# Shaping a minibinder for a HotDog ACOT-type protein

The target is a HotDog ACOT-type domain-containing protein from a Chloroflexota bacterium, and the sequence shown may be just one of its domains.

Target sequence: MTQLPEKLPRSALMDLIGGELTAWEEGRVVMSIKLEDRHMNPGGVVHGGVLTTLMDEATAHTIATVRGLESPLATVDMNVSFLSAARPGDELQCEARTLRVGSTVAFAEAEVRRRGRDDLVAKGRFTYTILGPRGT

Starting binder: IYILLPPELRENLPNYPRVNYEDPEEVRDLREGFSLLTPRKIEAVRNTARDVFGYTDEEIEELMRVATQ

Structure prediction before any mutation:
Amino acid sequence: MTQLPEKLPRSALMDLIGGELTAWEEGRVVMSIKLEDRHMNPGGVVHGGVLTTLMDEATAHTIATVRGLESPLATVDMNVSFLSAARPGDELQCEARTLRVGSTVAFAEAEVRRRGRDDLVAKGRFTYTILGPRGT
Amino acid sequence: IYILLPPELRENLPNYPRVNYEDPEEVRDLREGFSLLTPRKIEAVRNTARDVFGYTDEEIEELMRVATQ
């Protein structure tokens, strides 16, 4: 596990849902969450919005491992598939990896799994814009 | 839209440096990135430049012209 950065920004929404960064290395991050009742939809399974939020922050972080934390990064598209249910007590791991990180446009993907299981809970592909000089 | 910045830098987003159109490598990278975007995603980039990064209409027109040549 690569050492976590000291000055890592977090969204207020990530604080609200309780996601935590648990791995940080060039081109790859993991964000983790322990699911509780408050994360569920009315049917008792994890809300798709929780999964999407986790993936959006994880993919932004993985791009930052390449571009640096001072690059102004904005999500412009997300494409997410919800592939199996998760429930209270499940620990989820969201692994995000860069696909291509250019000077203005970047792509990353994320996969969400239950800890200790191989099947996907969700998968997404994310497009970002970075509207500043490369390597700032 | 997610902005990954320290809080003290967020107030300066409109003043962040623009793409360096004098650097051929940066222009090539810009064009390659845009070539991978659908028209809908290009429009999202335009709106983000205006609404989040504070680009003027003239700056947006220049960005789009250079990026899509």

The site is a largely nonpolar face of strands that includes target A74, V76, V105, F107 and T129, with charges at D77 and R100. Target loops add P72, T104 and L131, and a helix contributes D56 through H61.

The 69-residue binder meets this site with its N-terminal strand, three helices and adjoining loops. All structures and outcomes here come from computational prediction, and none is measured. Each step makes one or two replacements in the parent, meaning the best design so far, and only a predicted gain changes the parent.

## The target's strand face

Problem: Binder position 49 lies in the third helix. What does A49Y do?

Solution: It gives a predicted gain, and Y49 enters the parent. The alanine only grazes target L131, whereas the tyrosine rests on target T129 and hydrogen bonds to the backbone of I130. Its ring and hydroxyl plausibly suit a spot offering both a packing surface and a backbone partner. Binder Y2 and Y16 also pick up hydrogen bonds elsewhere.

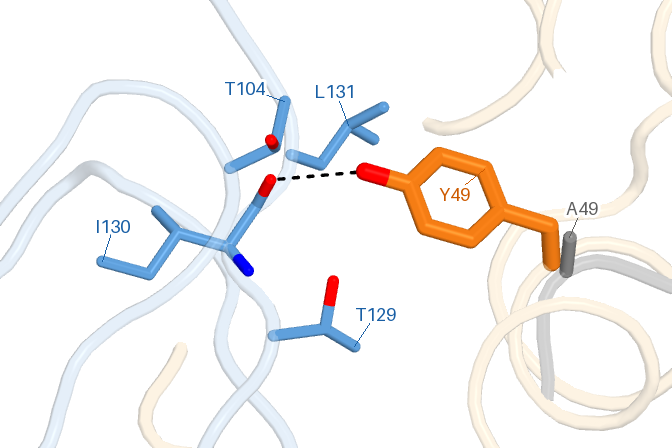
A49Y is shown with the old side chain in gray, the new one in orange, and target T104, T129, I130 and L131 in blue. Only one of the repeated predictions is pictured each time, with dashes for its possible hydrogen bonds; some don't hold up in repeat predictions, and the text doesn't count them.

Problem: The same helix holds another alanine. How does A44H fare?

Solution: The calculation strongly disfavors it. Binder A44 sits against target V76, and with histidine the binder cannot be placed reliably. A bulky, polar ring may not fit where a methyl group does.

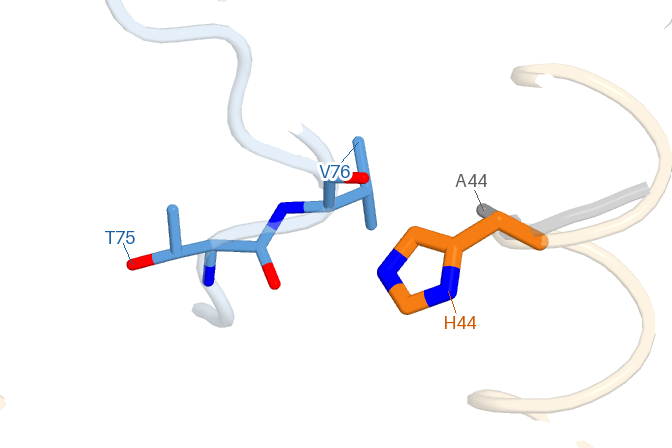
A44H is overlaid on the parent's pose, beside target T75 and V76.

Problem: What follows from F34N, in the binder's second helix?

Solution: A large predicted loss. The phenylalanine covers target V105, while the variant has no dependable binding arrangement. The likely reason is that a small amide cannot supply the same hydrophobic contact.

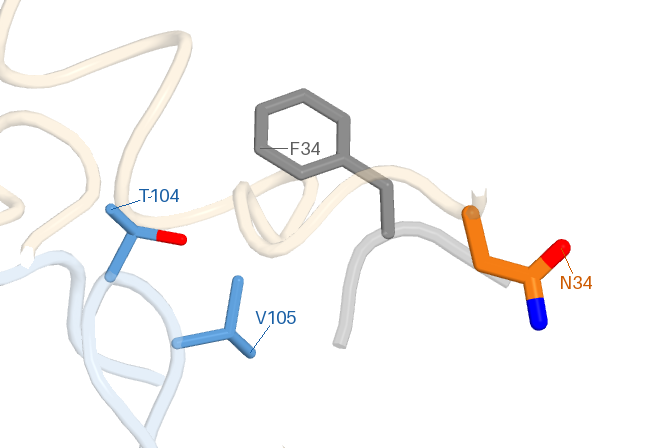
F34N appears on the parent's pose with target T104 and V105.

## The binder's N-terminal strand and nearby loops

Problem: This step pairs L4M in the strand with L30S in the second helix. What is the result?

Solution: The pair is heavily disfavored by the calculation. In the parent, binder L4 nestles among target P9, L69 and L73, and binder L30 meets target T104. The variant's placement is too uncertain to give new contacts. Either replacement, or both, could be responsible.

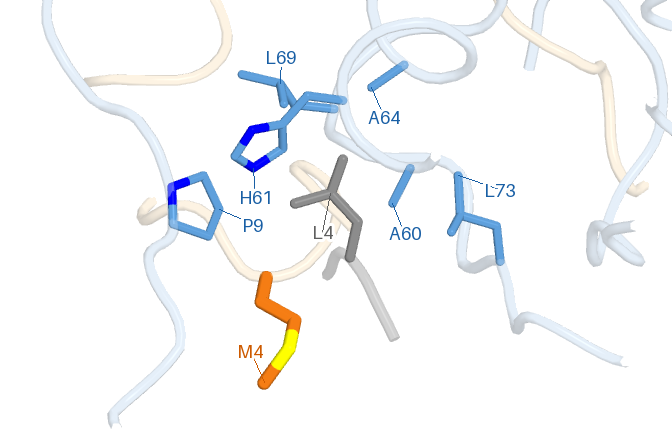
L4M is superimposed on the parent's pose near target P9, L69 and L73.

Problem: How does the binder respond to Y2V in the strand together with V19T in a loop?

Solution: The prediction is about level. Binder Y2 lies against target D56, E57 and A60, hydrogen bonds to H61 and pairs with the backbone of T75, whereas valine meets only target A74. Binder position 19 skims target T104 before and after. The tyrosine's contacts seem dispensable in this pairing, though the replacements could offset each other.

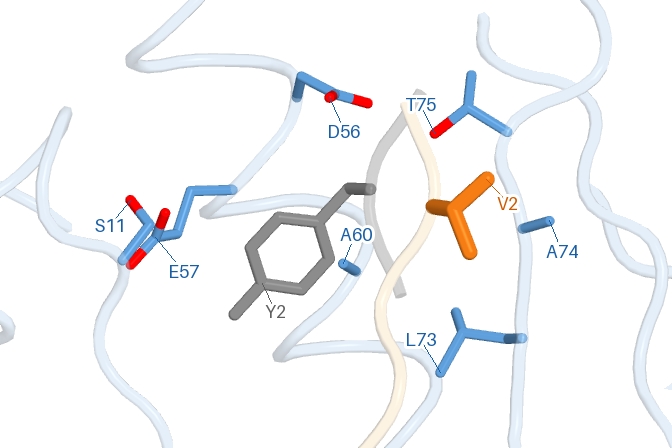
Y2V is shown among target D56, E57, A60, A74 and T75.

Problem: Just past the strand, L5N puts an amide in a loop. What happens?

Solution: The calculation has no clear preference. Leucine and asparagine both lean on target P72, which suggests that this contact does not require a fully nonpolar side chain.

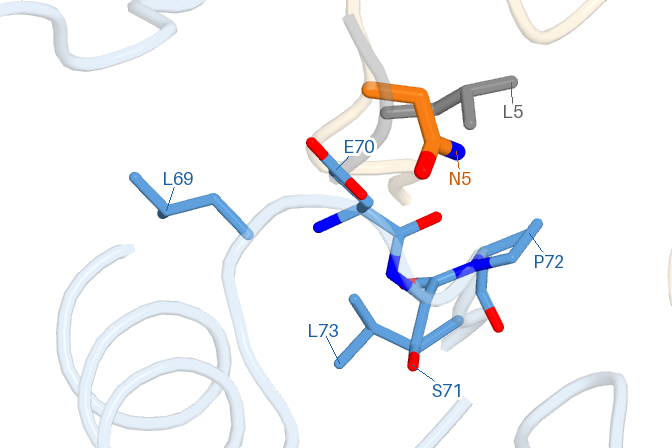
L5N sits beside the target stretch from L69 to L73.

Problem: What about an aromatic ring at that position, with L5Y?

Solution: Predicted binding is essentially unchanged. Tyrosine keeps the leucine's contact with target P72, so there appears to be room for a ring but little reward. Elsewhere, binder A44 parts from target V76.

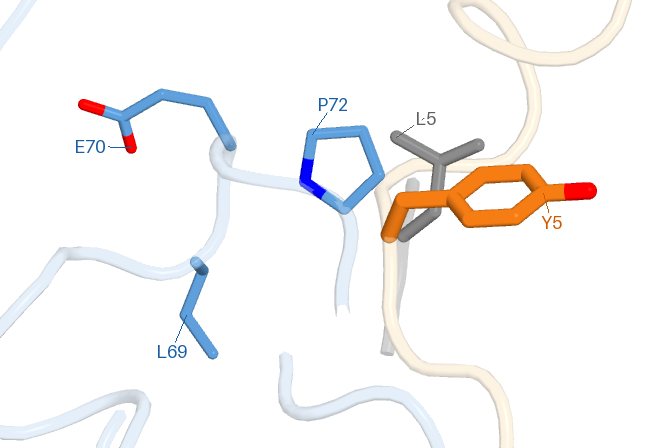
L5Y is drawn with target L69, E70 and P72.

## From target F107 to L131

Problem: L36M alters the second helix and F53R the third. How do they fare together?

Solution: They come out roughly even in the calculation. Methionine retains the leucine's contacts with target R100 and F107. Binder F53 spans target P72, L73, T129 and L131, while arginine keeps only L131 and adds a hydrogen bond to its backbone. That bond may compensate for the narrower packing, but other contacts shift too, including a lost salt bridge between binder D29 and target R134.

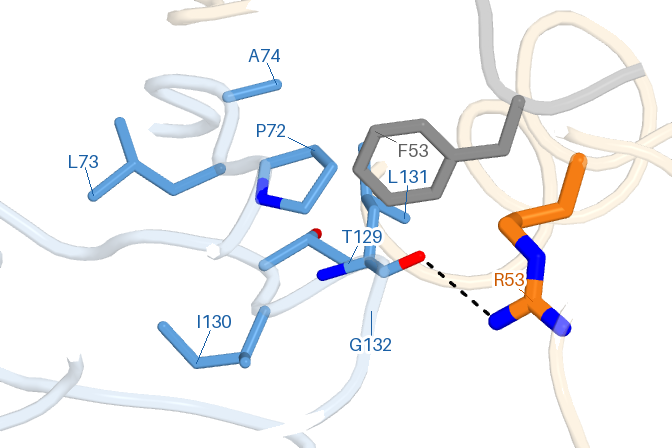
F53R is shown near target P72, L73, T129 and L131.

Problem: Binder L37 occupies the loop between those helices. What does L37W bring?

Solution: It brings a steep predicted loss. Leucine fits against target V105 and F107, and the tryptophan variant yields no trustworthy model of the complex. Both residues are hydrophobic, so size or shape is the probable obstacle.

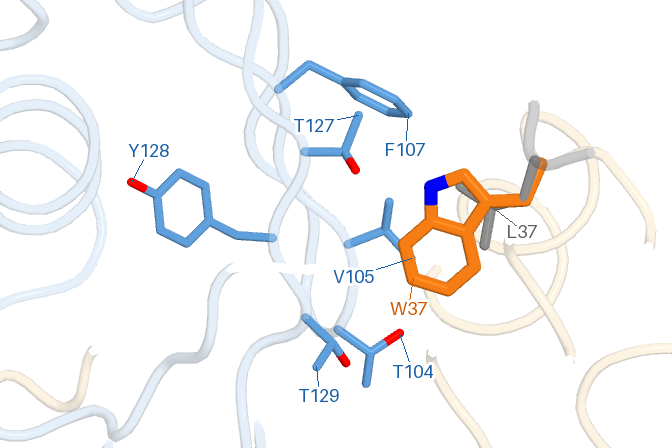
L37W is laid over the parent's pose by target V105, F107 and T127.

Problem: Back in the third helix, what is the effect of F53A alone?

Solution: It is disfavored by the calculation. The ring's broad contact with target P72, L73, T129 and L131 dwindles to a faint touch on L131. Binder V45 and Y55 also lose packing, although binder T48 gains a hydrogen bond to target T129. Taken with the arginine variant, this suggests that position 53 needs reach more than aromaticity.

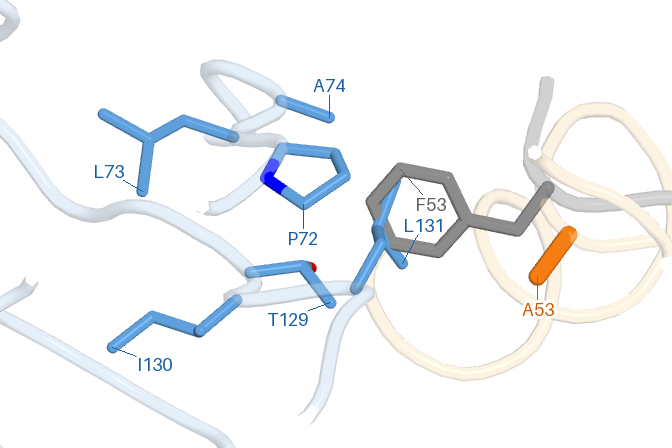
F53A appears with target P72, L73, T129 and L131.

## Charged residues around the site

Problem: P6E places an acid in the loop after the binder's strand. Does it matter?

Solution: The prediction hardly moves. Proline only brushes target L69 and E70, and glutamate finds no lasting partner, so there is apparently little to lose. Binder Y2 gives up its backbone pairing with target T75, while binder I1 picks up target A74.

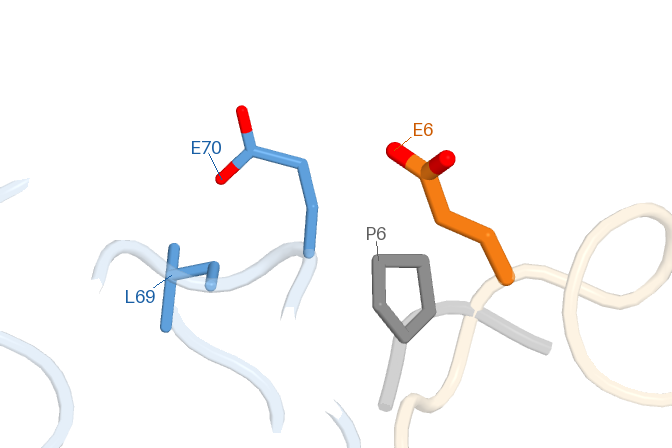
P6E is pictured beside target L69 and E70.

Problem: E32D shortens an acid in the second helix. How does that compare with the parent?

Solution: The two are computed to be about equal. Glutamate forms a salt bridge with target R100, which aspartate scarcely reaches. This bridge may contribute little, as is common when water competes for charged groups.

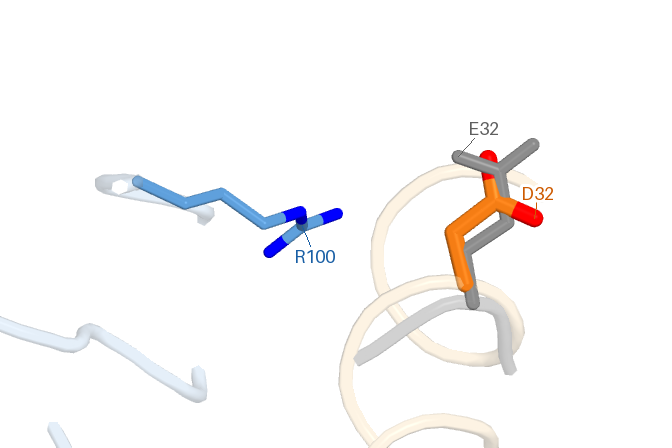
E32D is shown with target R100.

Problem: K41Q removes a charge from the third helix. What is the outcome?

Solution: The calculation favors it, and Q41 is carried forward. Lysine's salt bridge with target D77 becomes a hydrogen bond, with packing on D77 preserved. A neutral amide may be cheaper to draw out of water while still satisfying the acid. The gain comes despite a lost hydrogen bond between binder Y2 and target H61.

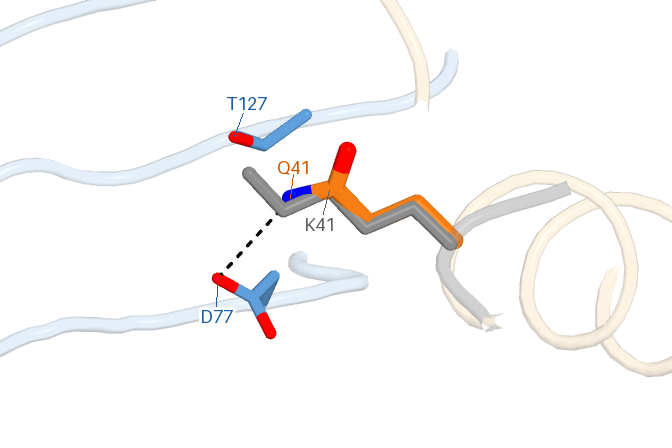
K41Q is drawn alongside target D77 and T127.

## The target's loops

Problem: In the binder's first helix, what does L9V do?

Solution: A predicted gain results, so V9 joins the parent. Both side chains rest on target P72. Farther away, binder F34 and Y49 acquire contact with target T104, and binder D29 stops packing against target S103. The local contacts do not explain the improvement.

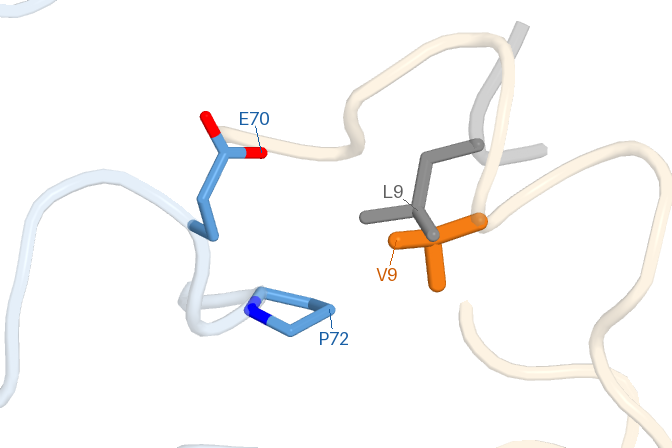
L9V lies next to target E70 and P72.

Problem: L5A leaves only a methyl group at binder position 5. How does it fare?

Solution: This is a predicted loss. Alanine still meets target P72, but the neighboring contacts rearrange: binder Y2 loses its backbone hydrogen bond to target D56 and its packing on target L73. Since asparagine and tyrosine are tolerated in an earlier parent, a side chain larger than alanine may help seat the strand.

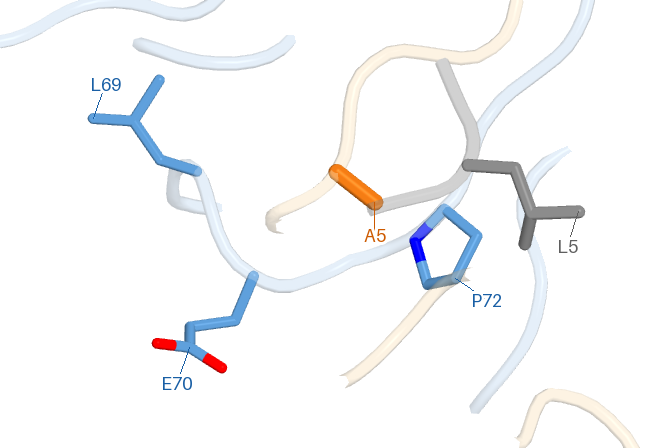
L5A is shown by target L69, E70 and P72, with the parent overlaid on the variant's pose.

Problem: V19I lengthens a loop side chain by one carbon. What comes of it?

Solution: The calculation rates it much like the parent. Isoleucine settles against target T104, G132 and P133, which valine only skims. Meanwhile binder F34 and Y49 lose contact with target T104, so the changes may cancel.

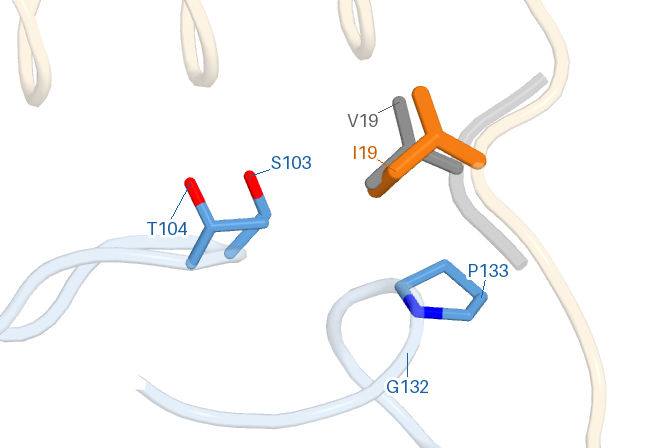
V19I appears among target S103, T104, G132 and P133.

## The binder's third helix over target T129

Problem: T48I in the third helix arrives with Y55I in the following loop. What does the pair do?

Solution: It is favored by the calculation, and both replacements are kept. Binder T48 meets target T129, whereas I48 also covers target A74 and V76. Position 55 of the binder holds target L131 with either residue. Wider nonpolar coverage at position 48 is a plausible cause, but neither replacement is tested alone.

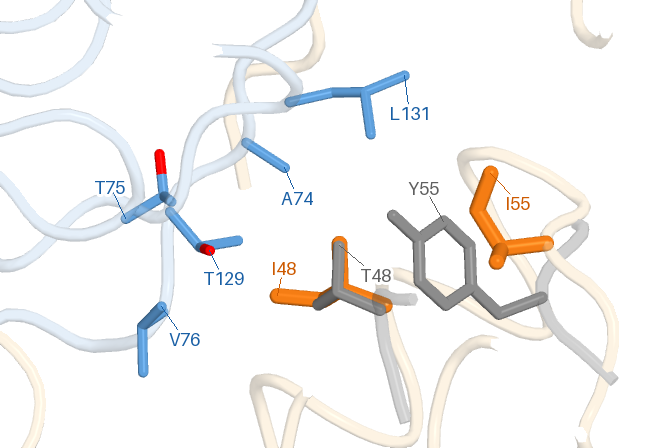
T48I and Y55I are shown with target A74, V76, T129 and L131.

Problem: A turn earlier in the helix, V45S introduces a hydroxyl. What is the effect?

Solution: The step ends in a predicted loss. Valine presses on target T129, while serine makes only glancing contact with target V76 and T129. The smaller, polar side chain probably leaves this patch poorly filled.

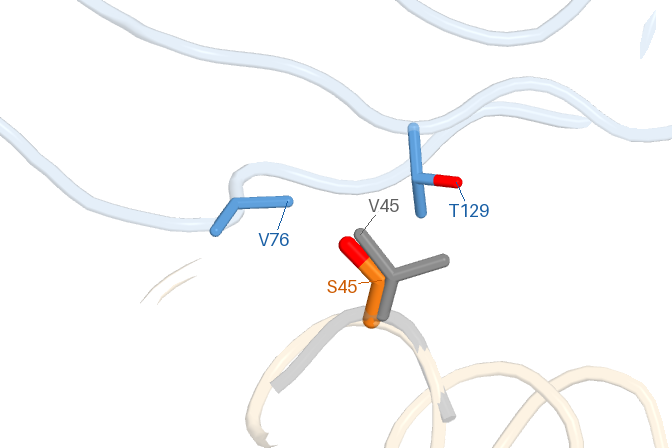
V45S is pictured with target V76 and T129.

## The whole interface

The best design carries L9V, K41Q, T48I, A49Y and Y55I. It shows a large predicted gain over the start, and its interface is modelled with confidence.

Final binder: IYILLPPEVRENLPNYPRVNYEDPEEVRDLREGFSLLTPRQIEAVRNIYRDVFGITDEEIEELMRVATQ

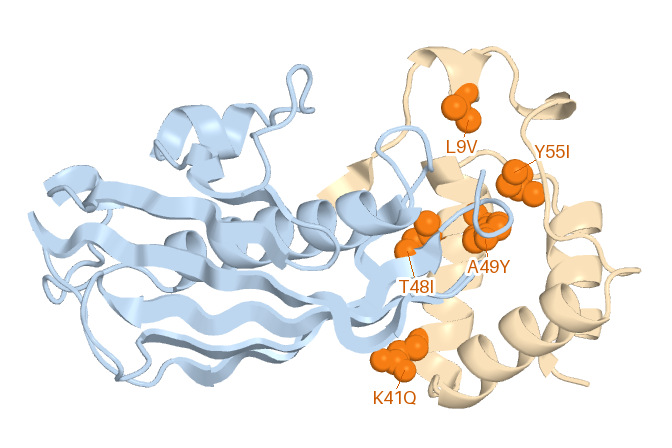
The final complex has the target in pale blue and the binder in pale orange, with side chains that differ from the start as orange spheres.

The predictions favor a binder that covers the target's strands with well-fitted nonpolar side chains. Binder F34 and L37 serve the patch at target V105 and F107, while binder V45 and I48 (introduced with I55) serve the patch around target T129. Tyrosine at binder position 49 adds packing and a hydrogen bond to the backbone of target I130. Binder position 53 appears to need enough length to lie against target L131, and glutamine is preferred to lysine at position 41, opposite target D77.

Near target P72, the calculation prefers valine to leucine at binder position 9, and something larger than alanine at position 5. It is largely indifferent to the replacements tried at binder positions 2, 6, 19, 32 and 36, even where these remove hydrogen bonds or a salt bridge.

The predictions argue against added bulk such as tryptophan at binder position 37 or histidine at 44, small polar residues at 34 or 45, and alanine at 5 or 53. They also favor keeping binder L4 and L30, whose separate contributions remain unresolved.